Designing a nanobody against the sulfurtransferase TusB

The target is TusB, a small sulfurtransferase from Archaea. The site the nanobody covers is built from helices and loops, and mixes hydrophobic side chains with charged ones and exposed backbone. Every structure here is computed, and every effect on binding is a model's judgement of the predicted interface, not a measurement.

Target sequence: MPKSAFIILKSPQELDPTHTMKRFADSKDASAILLEDGVYQALVDGPSRKLKESAHEVLVSKEDLEARGFGPSDLKAGSAVEYADIVDCIMERTERTITV

Starting nanobody: QVQLVESGGGLVRPGGSLRLSCAASGSTFSDLSFGWYRQAPGKQRELVARITRGDLTFYADSVKGRFTISRDNAKNAVYLQMNSLKPEDTAVYYCNAIDRARGYERYWGQGTQVTVSS

Here is the predicted structure of the unmutated complex.
């Protein structure tokens, strides 16, 4: 399966993105990119565990995380990254991008 | 501008309980997310609990299972129920609001002292 970046914009109250992720990629081929309210997926135990099982990397927008009152040390999954790191993932490490 | 007023702090023995309140005014309450932060002497301010506009909650590991954040939209108030208090919980507790409708502007209350001592 092609290496896929999944852009996740919705909170765990709105969406479980791992259903779509598993449909289109094995975990070794999946990169999760959390933007906007999608950053909440990495701040709660259950959703965070599902993401770690469904993707080999989880990139969390540092800007969106901090705008919501959290910092990198609050993450239960993934790493807080700059937009440049997200662009690198999309343009250099993956072959397609799917918005969930 | 959002104004936040905390109350409910005080002196309590270990194992006791306190309920902090934060009254919010000056904006549409439902547009706000809220948090409680605390700062002990000589330490950096740390996140204790946070609640989103949609009632999703987050807790620091040190308070999980003992503290409960809640909001009451009818009363324009946010609460922190603190149970099984420990001396390590001694700090000034600050209410925080973030207004998503106004570019994620941040507002802080004055703080309320919580002291847990024998």
């Amino acid at each position: 399966m092609p290496k896929s970046a999944f852009i996740i914009l919705k909170s765990p109250q709105e969406l479980d993105p791992t259903h779509t992720m598993k449909r289109f990629a094995d975990s070794k081929d999946a990169s999760a990119i959390l933007l906007e309210d999608g950053v909440y997926q990495a701040l709660v135990d259950g959703p965070s565990r599902k993401l770690k099982e469904s993707a080999h990397e989880v990139l969390v927008s540092k800007e969106d995380l901090e705008a919501r009152g959290f910092g990198p040390s609050d993450l239960k999954a993934g790493s807080a990254v700059e937009y440049a790191d997200i662009v690198d993932c999309i343009m250099e490490r993956t072959e397609r991008t799917i918005t969930v | 501008q959002v104004q936040l007023v905390e109350s409910g702090g005080g002196l309590v023995r270990p194992g006791g309980s306190l309920r902090l309140s934060c009254a919010a005014s000056g904006s549409t309450f439902s547009d706000l997310s809220f948090g409680w932060y605390r700062q002990a002497p000589g330490k950096q301010r740390e996140l204790v609990a946070r609640i989103t506009r949609g009632d999703l909650t987050f807790y620091a590991d040190s308070v999980k299972g003992r503290f409960t954040i809640s909001r009451d939209n009818a009363k324009n108030a946010v609460y922190l129920q603190m149970n099984s208090l420990k001396p390590e919980d001694t700090a000034v507790y600050y209410c925080n609001a973030i207004d998503r409708a106004r570019g994620y502007e941040r507002y802080w209350g004055q703080g309320t002292q919580v002291t847990v001592s024998s």

Numbering runs sequentially along each chain and follows no antibody scheme. At the start, the nanobody's second binding loop, CDR2, lies against target P12, Q13, Y40, L43 and R68 to F70, while CDR3 meets target D37 and E66 to R68. The framework also takes part, reaching target G69, F70, D45 and K76.

The first variant makes the CDR2 substitutions R50Y and F58W. R50 hydrogen-bonds to the backbone of target R68 and rests on G69 and F70, while F58 sits against target L43 and F70. Predicted affinity is far lower than for the starting design, and the model cannot place the nanobody reliably. Tyrosine may be unable to reproduce arginine's long reach to the backbone, although the two substitutions are not separated here.

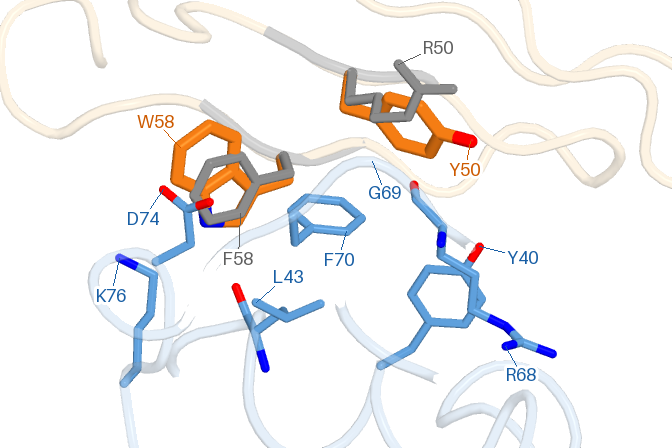
R50Y and F58W laid onto the earlier pose, with old side chains in gray, new ones in orange and target residues, including L43, R68 and F70, in blue. Each close-up shows one of several predicted models, with close polar atoms joined by dashes; a bond that most other predictions lack is treated as absent in the text.

Next, again from the starting design, come S30R and F58Y. S30, in CDR1, has no steady contact with the target, and F58 leans on target L43 and F70. The pair gives a much lower predicted affinity and no dependable pose. A tyrosine hydroxyl could be costly to bury among those hydrophobic residues, but the new arginine may also be responsible.

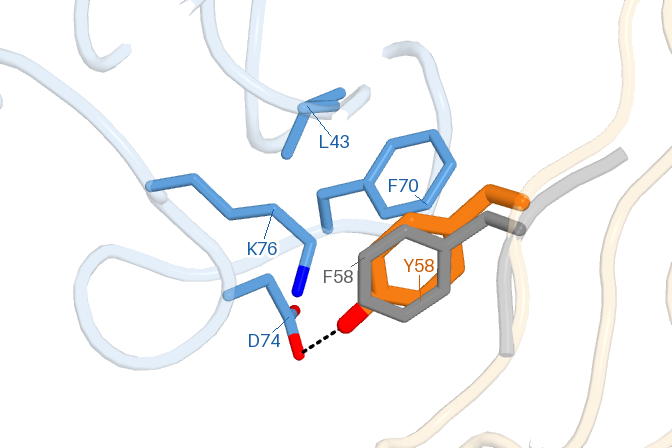
F58Y beside target L43, F70, D74 and K76.

I98L and R106Y move the changes to CDR3, where I98 lies against target R68 and R106 hydrogen-bonds to the backbone of target E66. Predicted affinity is far lower. The pose is too uncertain to read contacts from, but a plausible cost is the loss of a flexible, positively charged hydrogen-bond donor at 106.

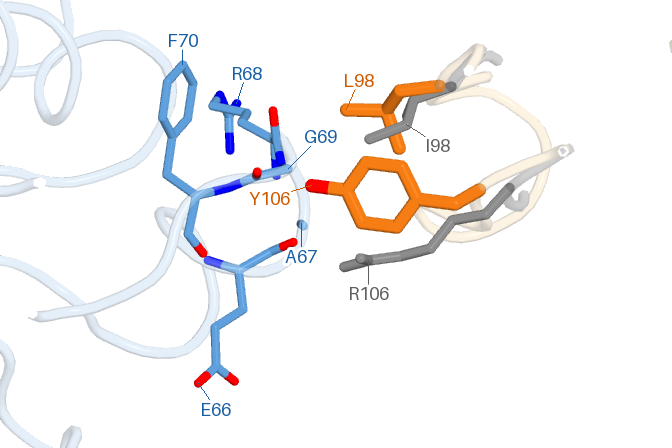
R106Y and I98L laid onto the earlier pose, near target E66 to F70.

Another CDR3 variant combines A101G, at a position without steady target contact, with R106E, which replaces the arginine bonded to target E66. Here too predicted affinity falls a long way, and no clear pose emerges. Glutamate cannot donate that hydrogen bond and brings negative charge toward an acidic residue, which may explain the result. Glycine could also loosen the loop.

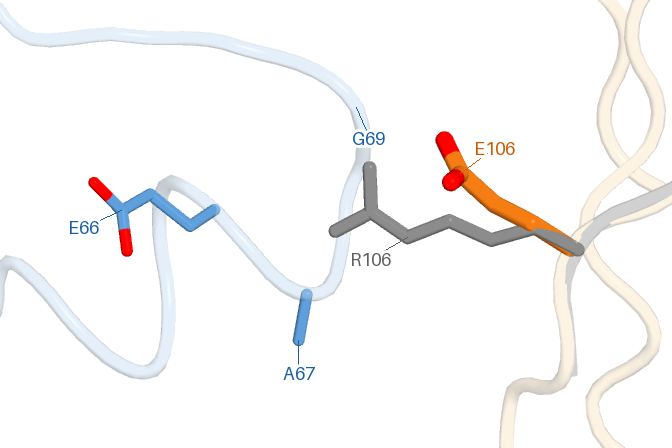
R106E laid onto the earlier pose, near target E66, A67 and G69.

F58I and I98Q alter both loops at once, replacing the ring against target L43 and F70 and the isoleucine against target R68. The variant has a much lower predicted affinity, and its placement is uncertain. Isoleucine is hydrophobic but lacks a broad, flat face, so it may cover the patch poorly. The glutamine's share is unknown.

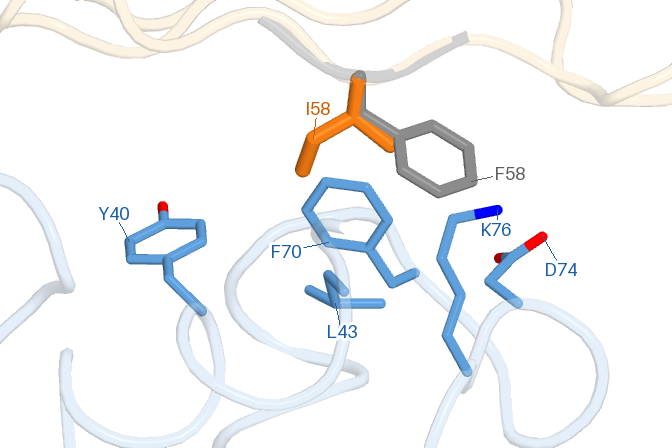
F58I laid onto the earlier pose, near target Y40, L43 and F70.

I98E and Y104T change the nanobody residues around target R68. I98 touches that arginine, while Y104 hydrogen-bonds to it and lies against both it and A67. Predicted affinity is lower, so the starting design remains the best design so far. There is no reliable pose to inspect. An acid near an arginine looks attractive, but any benefit may be outweighed by losing the tyrosine's ring and reach.

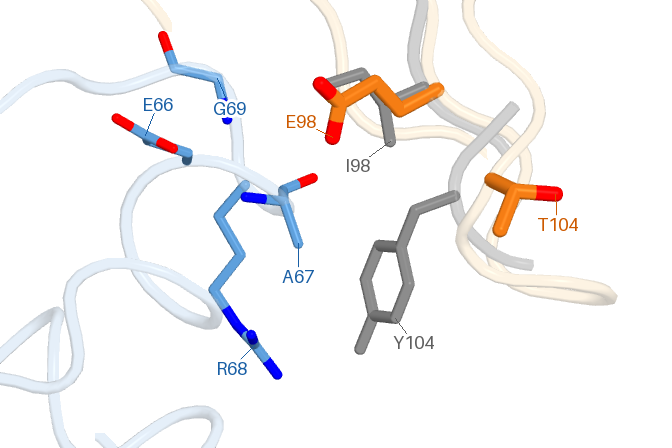
I98E and Y104T laid onto the earlier pose, near target E66 to G69.

The next variant pairs F58W with Y59F in CDR2. F58 contacts target L43 and F70, whereas Y59 has no steady partner. Predicted affinity is far higher, and this becomes the best design so far. W58 keeps the hydrophobic contacts and extends to target D74, hydrogen-bonding to its backbone, while F59 only grazes target K76. The larger ring and its NH group offer a possible explanation, though F59 may contribute. Since F58W was also in the first variant, that loss now points toward R50Y or its combination with tryptophan.

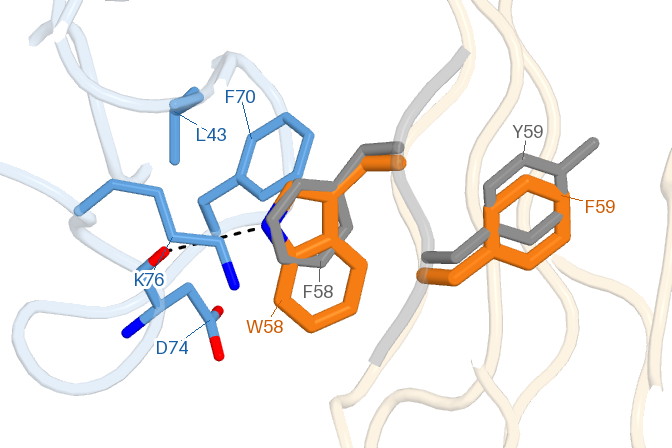
F58W and Y59F with target L43, F70, D74 and K76.

G54L, L56E and F59H are made on this new background. The backbone of G54 hydrogen-bonds to target Q13, L56 nestles among target P12, Q13, Y40 and V44, and F59 brushes target K76. Predicted affinity drops steeply, and the model finds no convincing arrangement. Burying a charge at 56 is a likely penalty, and leucine at 54 may disturb a loop shape that glycine allows.

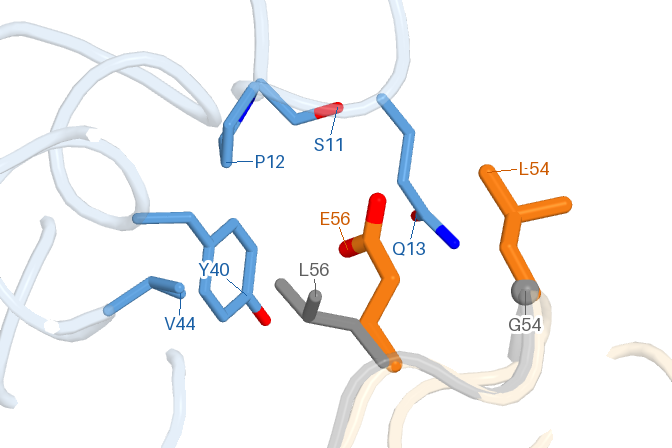
L56E and G54L laid onto the earlier pose, near target P12, Q13, Y40 and V44.

W58F and R106K come next. W58 touches target L43, F70 and D74, and R106 bonds to the backbone of target E66. The result is a higher predicted affinity, and both substitutions are carried forward. The restored F58 gives up D74 but now contacts target Y40 and V44 as well as L43 and F70, while nanobody L56 loses touch with V44. K106 keeps the backbone bond. Phenylalanine may sit more snugly in this setting, or lysine may suit the backbone site better; the variant cannot distinguish the two.

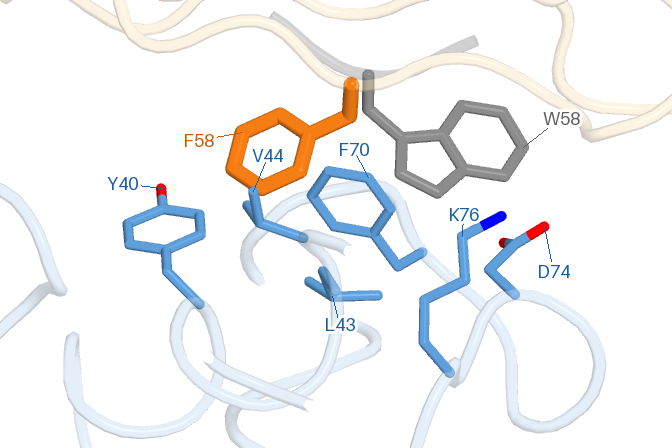
W58F among target Y40, L43, V44, F70 and D74.

T52S, I98F and R100I are then tried together. T52 rests on target Y40 and I98 on target R68, while R100 forms a salt bridge with target D37 despite lying near the like charge of R68. Predicted affinity is much lower, with no trustworthy pose. Isoleucine at 100 would relieve that repulsion but forfeit the salt bridge, probably a poor trade. Extra bulk at 98 and the lost methyl at 52 could add to the cost.

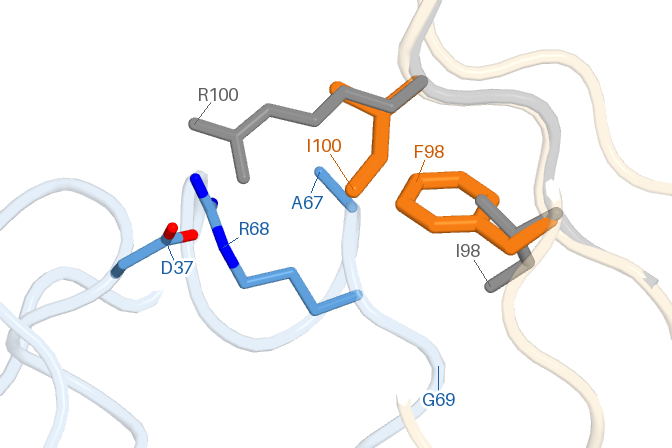
I98F and R100I laid onto the earlier pose, near target D37 and R68.

D55W and L56N change neighbours in CDR2. D55 makes only glancing contact with target Q13, and L56 lies against target P12, Q13 and Y40. This variant's predicted affinity is far lower, and its position on the target is unresolved. As with L56E, a polar side chain replaces leucine on a largely nonpolar surface, which suggests a shared cause, though neither substitution is tested alone.

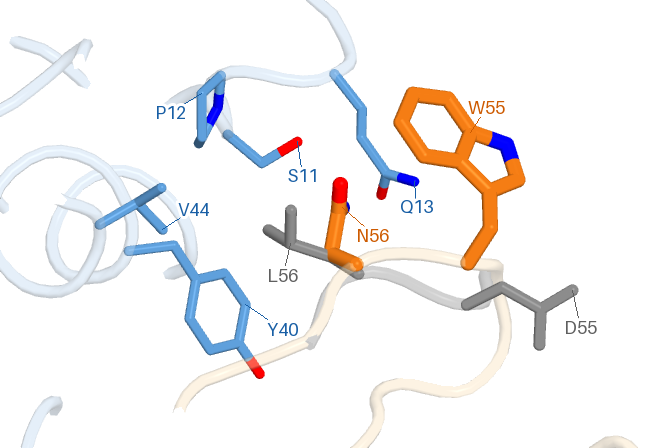
L56N and D55W laid onto the earlier pose, near target P12, Q13 and Y40.

The following variant carries R53E, F59Y and I98V. R53 has no steady target contact, F59 skims target K76, and I98 presses on target R68. Predicted affinity is higher, making this the best design so far. E53 also lacks a steady contact, Y59 now hydrogen-bonds through its backbone to target K76, and V98 only just reaches target A67. The new bond may help, as may a smaller residue at 98 or the change in charge, but the contacts do not settle which.

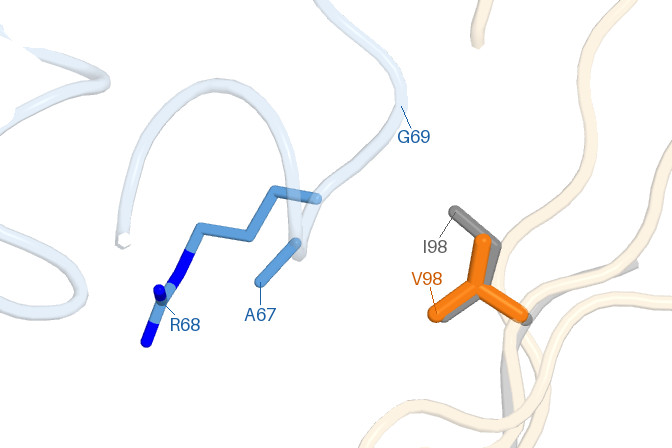
I98V beside target A67, R68 and G69.

From there, F58L and Y104H replace two aromatic residues. F58 covers target Y40, L43, V44 and F70, and Y104 lies on target A67 and R68, hydrogen-bonding to the latter. A large fall in predicted affinity follows, and the model no longer settles on a pose. Both replacements are smaller, so they may fail to span the surfaces that the original rings cover.

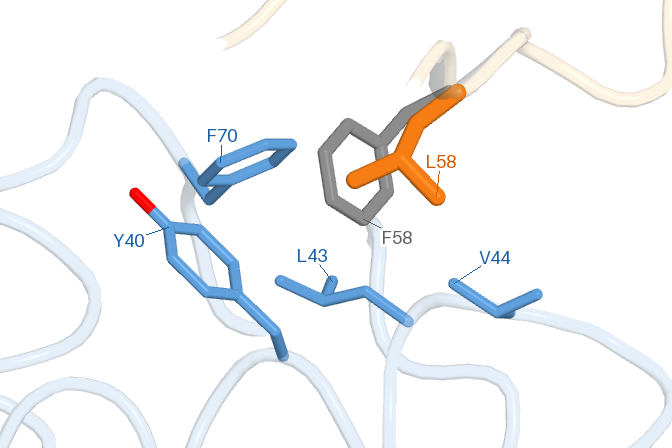
F58L laid onto the earlier pose, near target Y40, L43, V44 and F70.

L56V and Y104T exchange the leucine against target P12, Q13 and Y40 and the tyrosine against target A67 and R68. Predicted affinity is again much lower, with no reliable placement. Valine may be too short at 56 even though it is hydrophobic. However, Y104T also appeared in an earlier losing variant and could account for much of the drop.

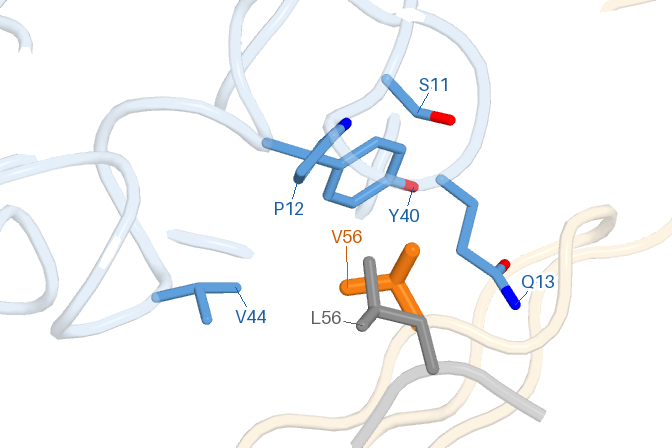
L56V with target P12, Q13, Y40 and V44.

T52L and V98L enlarge two side chains: T52, which touches target Y40, and V98, which grazes target A67. Predicted affinity comes out lower. L52 still meets Y40 and L98 reaches target R68, but nanobody L56 loses its contact with Y40, and nanobody R50 no longer rests on target G69. The added bulk seems to displace neighbours, so a contact gained at the substituted position need not be a net gain.

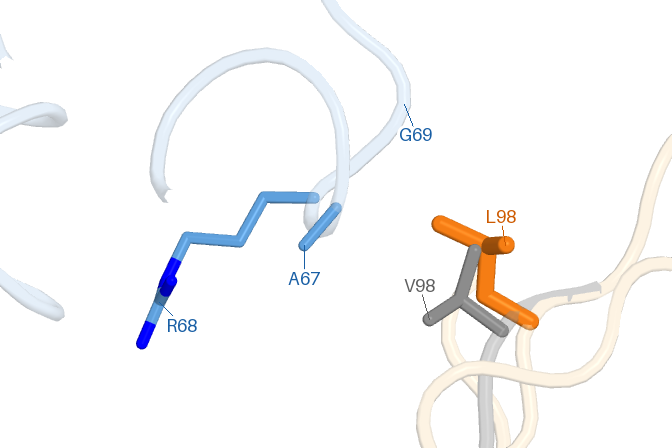
V98L beside target A67, R68 and G69.

D55Q and V98R, made on the same best design so far, replace residues that lightly touch target Q13 and A67, respectively. Predicted affinity is far lower. Q55 still only brushes Q13, while R98 hydrogen-bonds to the backbone of target E66 and A67 and lies along A67, R68 and G69. Meanwhile nanobody R100 loses its salt bridge with target D37 and is no longer near R68, and framework L47 loses contact with target D74. The long, positive side chain at 98 probably makes its contacts at the expense of the arrangement around R100.

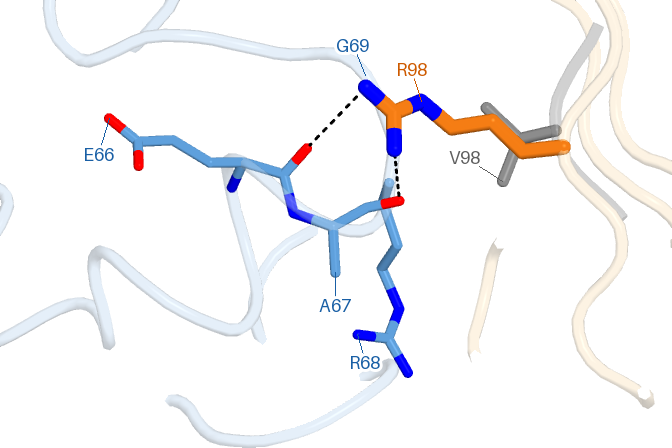
V98R with target E66, A67, R68 and G69.

The best design overall is the one produced by R53E, F59Y and I98V, and its predicted affinity is far higher than the starting design's, with a confidently modelled interface. Because positions 58 and 59 have returned to their original residues, it differs from the start only by R53E, I98V and R106K.

Final nanobody: QVQLVESGGGLVRPGGSLRLSCAASGSTFSDLSFGWYRQAPGKQRELVARITEGDLTFYADSVKGRFTISRDNAKNAVYLQMNSLKPEDTAVYYCNAVDRARGYEKYWGQGTQVTVSS

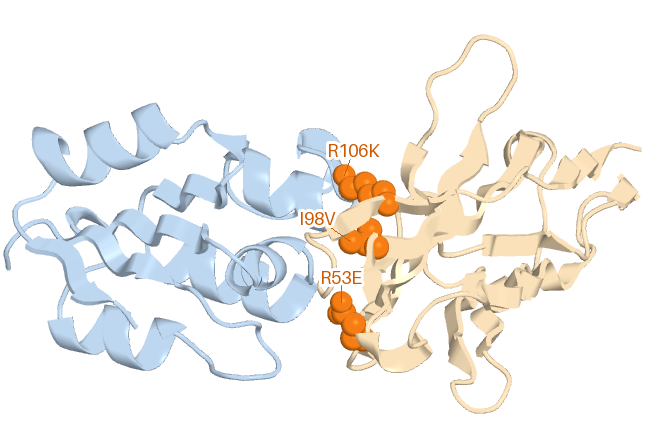
The whole final complex, with the target in pale blue, the nanobody in pale orange and the side chains of R53E, I98V and R106K as orange spheres.

Every variant changes several residues, so the preferences at single positions are inferences. The predictions favor a binder that covers the target's hydrophobic surface with CDR2: phenylalanine or tryptophan at 58 against target L43 and F70, leucine at 56 against target P12 and Y40, and a compact threonine at 52. They also favor keeping hydrogen bonds to the target's exposed backbone, from nanobody R50 to R68, from framework Y37 to G69, and from lysine or arginine at 106 to E66. Nanobody Y104 lies against target R68, and salt bridges join nanobody R100, D61 and K64 to target D37, K76 and D45, respectively, although the framework positions are untested.

The predictions disfavor variants with polar residues at 56, aliphatic residues at 58, smaller residues at 104 or an acid at 106. At 98 they lean toward a small side chain such as valine, and away from larger ones that gain contacts while disturbing their neighbours.